A loop proline, met by aromatic side chains of the starting design, marked the binding site on the target, a DUF2249 domain-containing protein from Actinomycetes. The binder was a helical minibinder of 80 residues. No design was made or tested; all structures and binding effects were predicted.

Target sequence: MSTHEQIPLTETKQHACGCGCSDEGVPTLDARVIPHAIRHATVFGAFAAIPAGGSMDLIAPHNPLPLLAQLQDQFGAIDIAYLEEGPEKWTLRLTRSA

Starting binder: QDLIDIYKKFSKEMERIIPLLSEKQRREYENFLKAIQETFSSFSRSGNPTSRRFFIGFIAGAYEAMKEFVANNGRLFPDD

Each trial edited the best design so far, called the reference. Edits came in groups, so explanations involving single residues are inferences. Residues belong to the binder unless assigned to the target.

## Trial 1

G57L, A62H and M66W changed helix 3, where G57 grazed target G45, A46 and A49, A62 met target T42, and M66 met target I38. Predicted affinity fell sharply. No reliable pose emerged, perhaps because the larger side chains crowded a close-fitting surface.

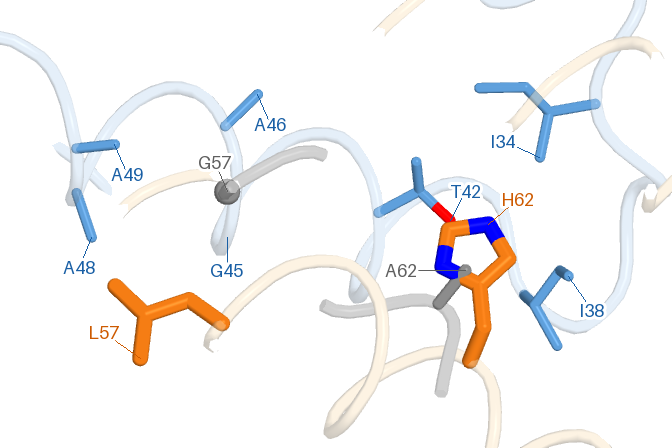
A62H and G57L near target T42, G45 and A46, with old side chains gray, new ones orange and target residues blue. These views use one predicted model apiece and draw its polar contacts as dashes; the text counts only contacts that most of the models share.

## Trial 2

E38K, R53G and F58D replaced a glutamate without steady contact, an arginine skimming target A49, and a ring against target L29, I34, T42 and A46. This was likely a much poorer binder than the reference. It could not be placed confidently; burying a charge in that largely nonpolar patch was probably costly.

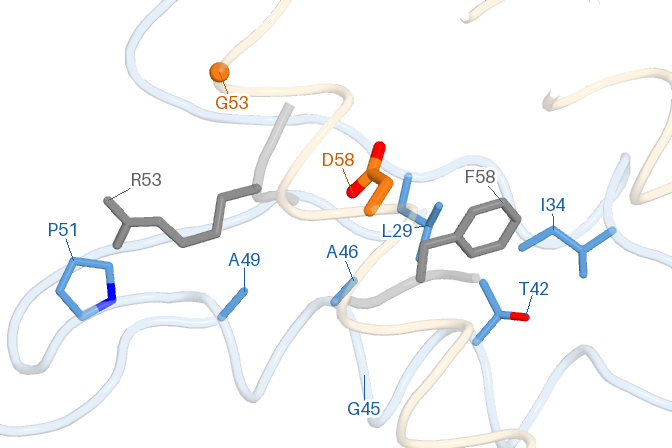
F58D and R53G near target L29, I34, A46 and A49.

## Trial 3

The binder was changed by F32N, T39D and R53E. F32 had covered target V33, I34, P35 and I38, while T39 met target I7 and R53 grazed target A49. Severe impairment was predicted. The pose was unresolved, plausibly because asparagine could not replace the ring's hydrophobic packing.

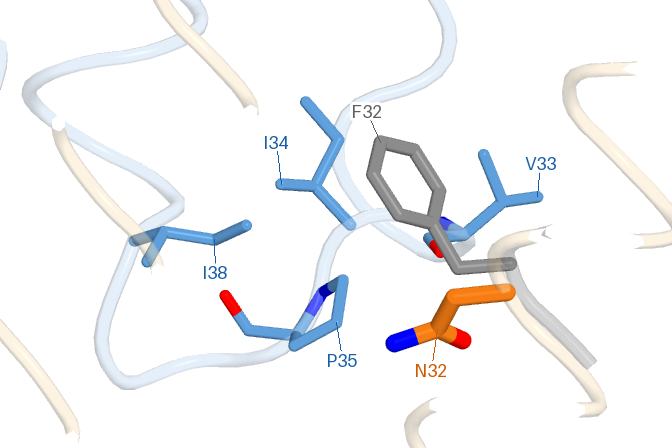
F32N, laid onto the reference pose, near target V33, I34, P35 and I38.

## Trial 4

E38R and N48S altered residues without steady contacts, and F58H altered the ring on target L29, I34, T42 and A46. Computed affinity fell. In a shifted pose, H58 retained only target L29 and A46, suggesting that a smaller, polar ring filled the patch poorly.

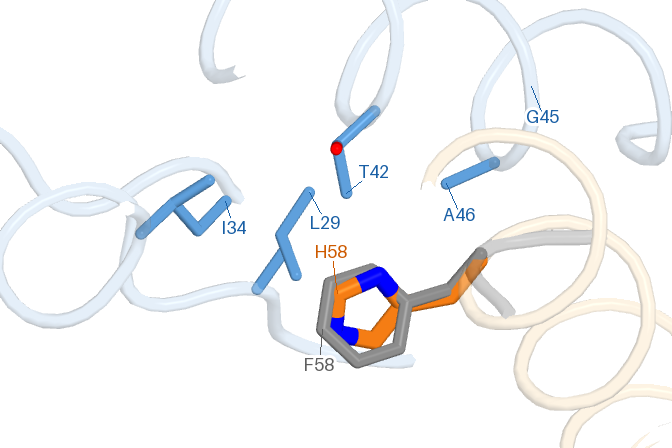
F58H near target L29, I34, T42 and A46.

## Trial 5

F32R, G57R and A65F changed residues lying by target P35, A46 and I38, respectively. The variant likely bound far less well than the reference. No dependable pose was found, and arginine probably suited neither the hydrophobic loop nor the tight space beside the target helix.

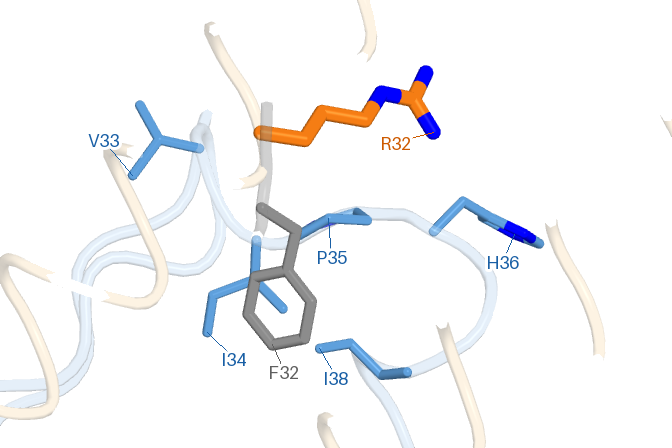
F32R near target V33, I34, P35 and I38.

## Trial 6

E38R, S42Y and P78N replaced residues that all lacked steady target contacts. Enhanced binding was predicted, and this design became the reference. The pose shifted, and N78 lay against target H36 and H40, hydrogen bonding to the backbone of the former. R38 only brushed target H15 and Y42 had no steady partner, making the new amide a plausible, though unproven, contributor.

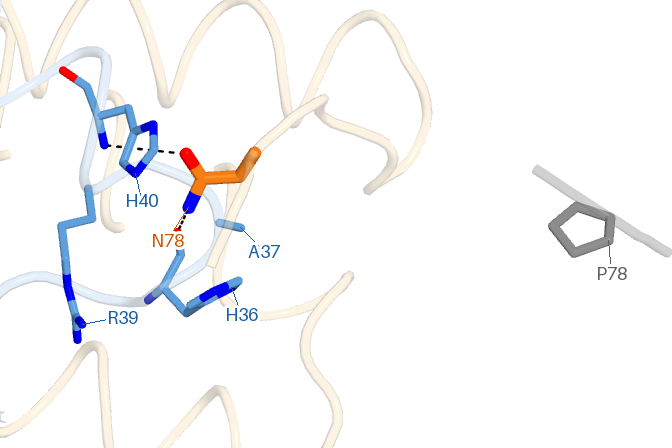
P78N near target H36 and H40, with the old binder laid onto the new pose.

## Trial 7

Y29H changed a ring resting on target P35, while E30Y and N48S changed residues off the interface. Modelled affinity dropped. H29 still met target P35, but N78 lost its backbone hydrogen bond, which may have outweighed a new bond from E28 to target H36.

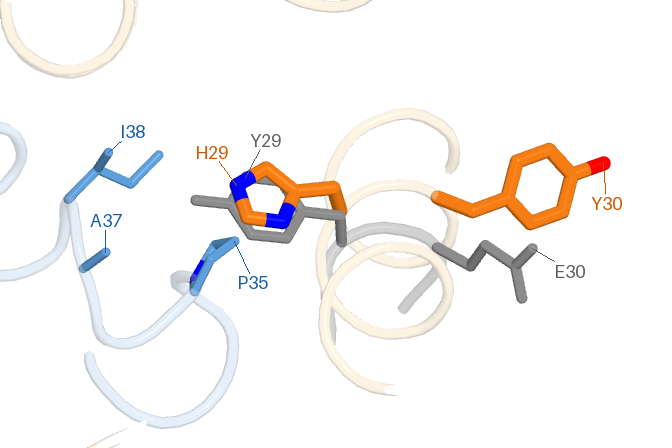
Y29H and E30Y near target P35, A37 and I38.

## Trial 8

Before F32L, F43N and D79Q, F32 covered target V33, I34 and P35, F43 touched target C19, and the D79 backbone hydrogen bonded to target H40. The variant was likely on par with the reference, which was retained. In a different pose, L32 met target I38, and N43 met target P27 and bonded to the backbone of target T28. These contacts may have offset those lost, including that of position 79.

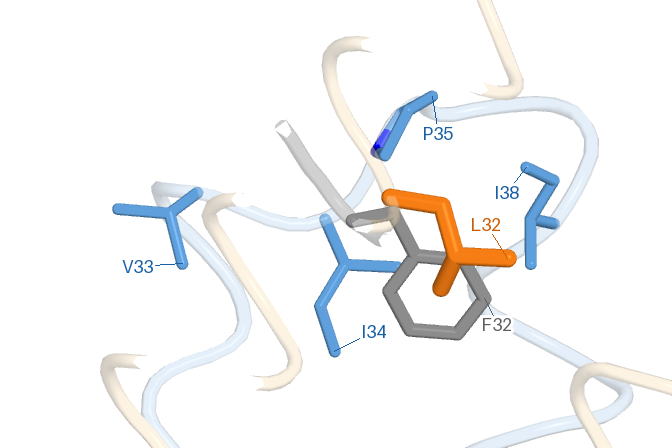
F32L near target V33, I34, P35 and I38.

## Trial 9

The edits were E28D, F32W and N78A. E28 and F32 had leaned on target P35, and N78 had bonded to target H36. The predicted consequence was impairment. W32 kept loop contacts and reached target C17, but D28 disengaged and A78 only grazed the target. Losing the amide's hydrogen bond was one possible cause.

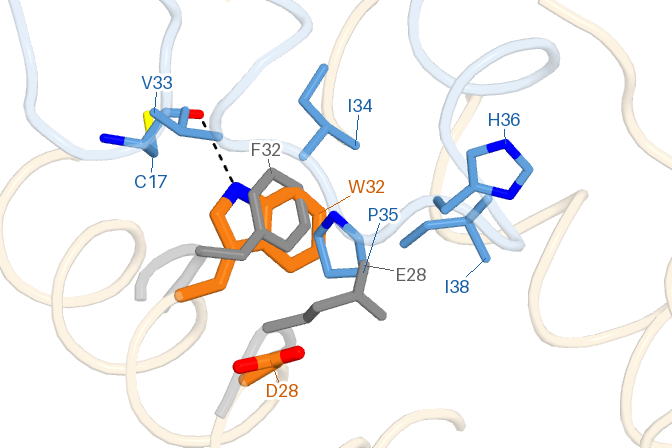
F32W and E28D near target C17, I34, P35 and I38.

## Trial 10

F43W, F58Y and A65L enlarged residues touching target C19, the patch around target L29, and target I38, respectively. Predicted affinity fell steeply. Y58 kept its partners, W43 met target G18 and L65 added target A41, yet the pose moved and N78 lost its hydrogen bond. Extra bulk or a buried hydroxyl may have disturbed the fit.

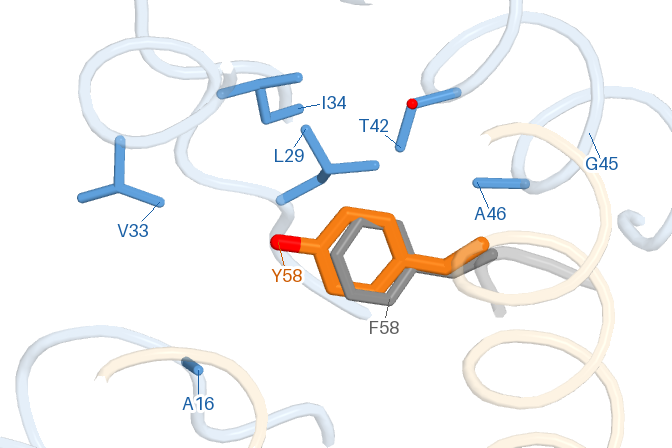
F58Y near target L29, I34, T42 and A46.

## Trial 11

F43S, A62S and D79N altered residues contacting target C19, T42 and H40, respectively. This was likely a poorer binder than the reference. S62 stayed on target T42, but S43 and N79 had no steady partners and the N78 hydrogen bond disappeared, suggesting that several losses added up.

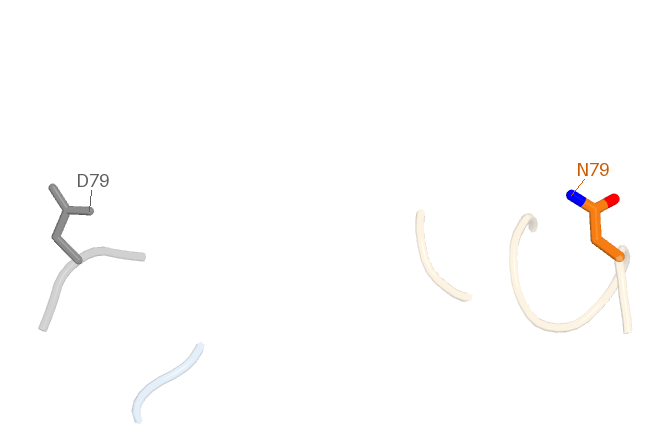
D79N, with the old binder laid onto the new pose and no target residue near enough to draw.

## Trial 12

F32W, F69T and N78Q changed the rings by target P35 and A37 and the amide bonded to target H36. Binding was computed to be impaired. W32 again reached target C17, while T69 and Q78 lost contact. As in trial 9, F58 left target A46 and M66 left target I38, so tryptophan may have displaced helix 3, although both trials also replaced N78.

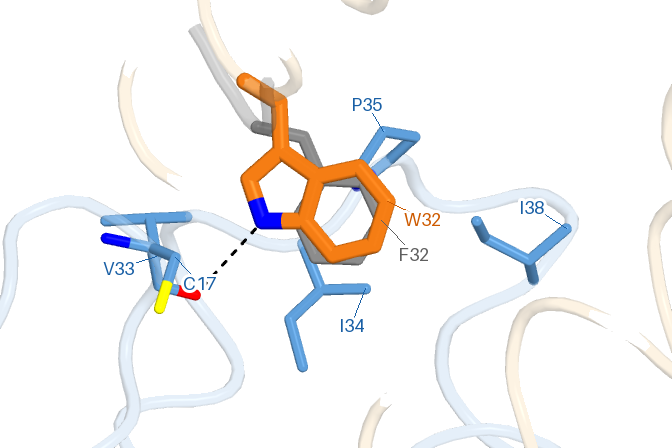
F32W near target C17, I34, P35 and I38.

## Trial 13

Y29F and A62S changed residues on target P35 and T42, and G57Q replaced the glycine skimming target G45, A46 and A49. Expected affinity declined greatly. F29 added target A37 and I38, and Q57 met target A49, but N78 lost its hydrogen bond. As with leucine and arginine, position 57 may have lacked room.

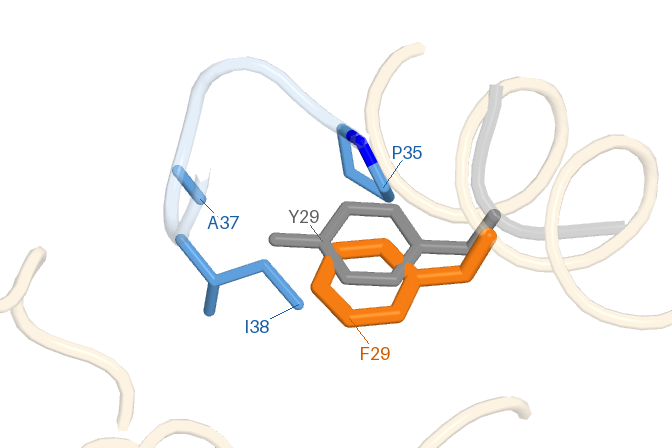
Y29F near target P35, A37 and I38.

## Trial 14

Before A35E, A65G and L76D, A35 had no steady partner, A65 touched target I38, and L76 touched target A37. The variant was likely a better binder and became the reference. In a shifted pose, E35 met target L9, G65 grazed target I38 and A41, and D76 hydrogen bonded to target H36. The carboxylate plausibly suited that histidine, and glycine may have eased the approach of helix 3.

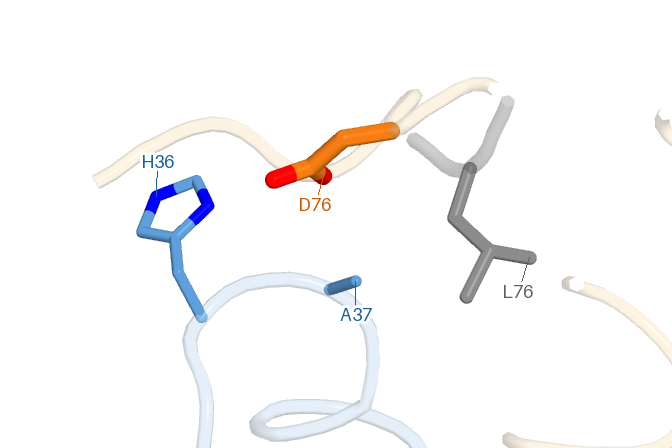
L76D near target H36 and A37, with the old binder laid onto the new pose.

## Trial 15

A62D and F69Y changed residues against target T42 and A37, and D80E lengthened a side chain bonded to target H36. Strong impairment followed in the prediction. D62 bonded to target T42 and Y69 kept its partner, but the pose shifted and neither D76 nor E80 bonded to target H36. Burying a charge beside target I38 probably cost more than its new bond returned.

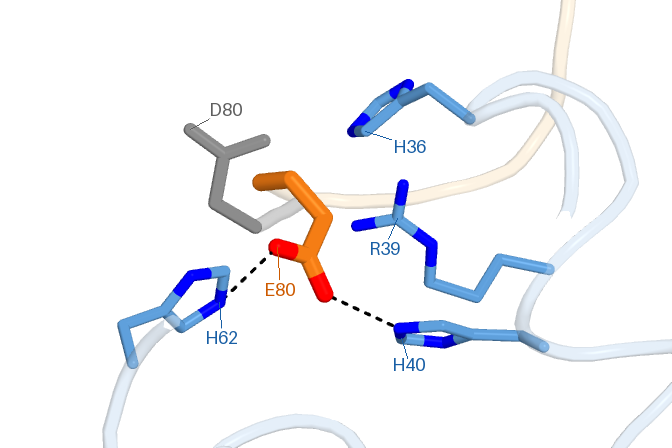
D80E near target H36, R39 and H40.

## Trial 16

R38A, Y42F and N48S replaced residues that now touched target P8, I7 and, lightly, E11. Predicted affinity held steady, and the reference was kept. The pose shifted, these contacts vanished, and F54 gained target C19, suggesting that the lost contacts were dispensable.

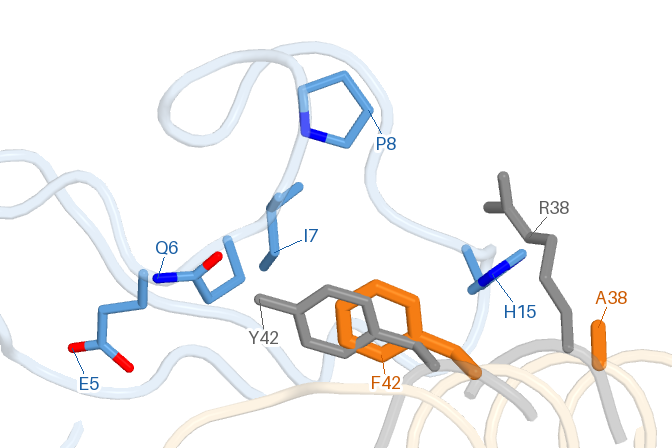
Y42F and R38A near target I7 and P8.

## Trial 17

Y29L and A62V altered residues on target P35 and T42, and F55M altered one without steady contact. The variant likely bound much more weakly than the reference. L29 disengaged, M55 brushed target C19 and V62 stayed on target T42. As the pose moved, F54 lost target L29 and F58 lost target I34, possibly because branched valine wedged helix 3 outward.

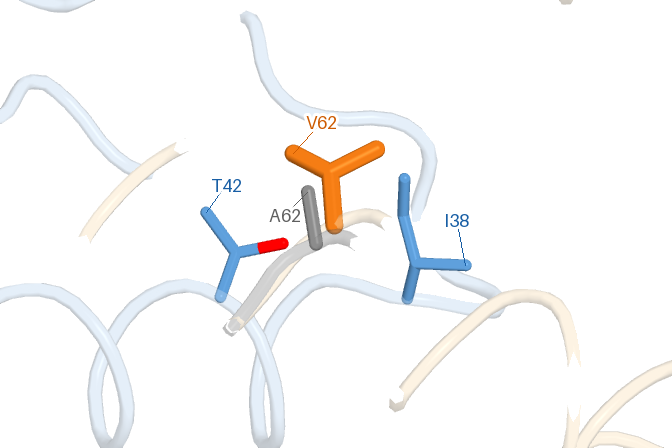
A62V near target I38 and T42.

## Trial 18

The binder received E28W, F32K and F58H. E28 and F32 had lain by target P35, and F58 on target L9, L29, I34 and T42. Modelled binding was severely impaired. No trustworthy pose remained, probably because central hydrophobic rings had given way to polar groups.

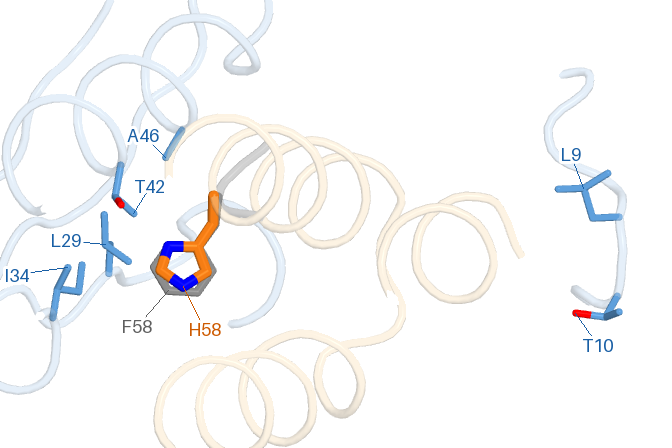
F58H near target L9, L29, I34 and T42.

## Final design

The best design came from trial 14 and was predicted to bind better than the start. It carried E38R, S42Y and P78N from trial 6, plus A35E, A65G and L76D.

Final binder: QDLIDIYKKFSKEMERIIPLLSEKQRREYENFLKEIQRTFSYFSRSGNPTSRRFFIGFIAGAYEGMKEFVANNGRDFNDD

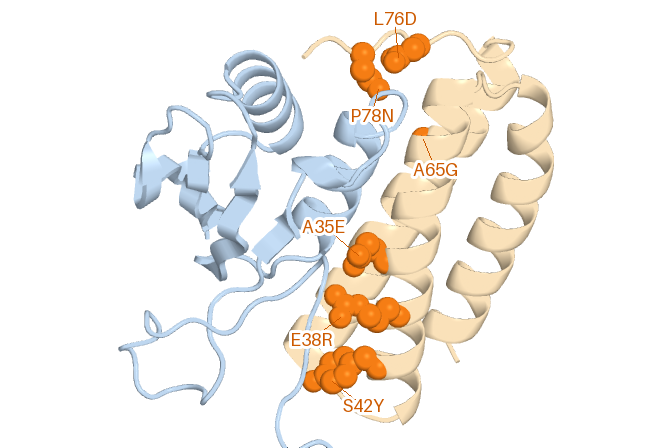
The final complex, with the target pale blue, the binder pale orange and side chains changed from the start as orange spheres.

## What the target favored

The predictions favored a hydrophobic core, with F32 on target I34, P35 and I38, and F58 on target L29, I34 and T42. F54 packed broadly alongside but was never edited. Every variant replacing F58 fared worse, even with tyrosine. At position 32, leucine was tolerated in a different pose, whereas variants with tryptophan, asparagine or a positive charge lost ground.

Along helix 3, the predictions favored small residues: glycine at 57, alanine at 62, and glycine or alanine at 65. In the binder's tail, they favored short polar side chains, with D76, N78 and D80 hydrogen bonding around target H36. Positions 38, 42 and 48 appeared permissive. The predictions argued against charge in the core, bulk on the close face of helix 3, and new contacts gained at the expense of the tail's hydrogen bonds.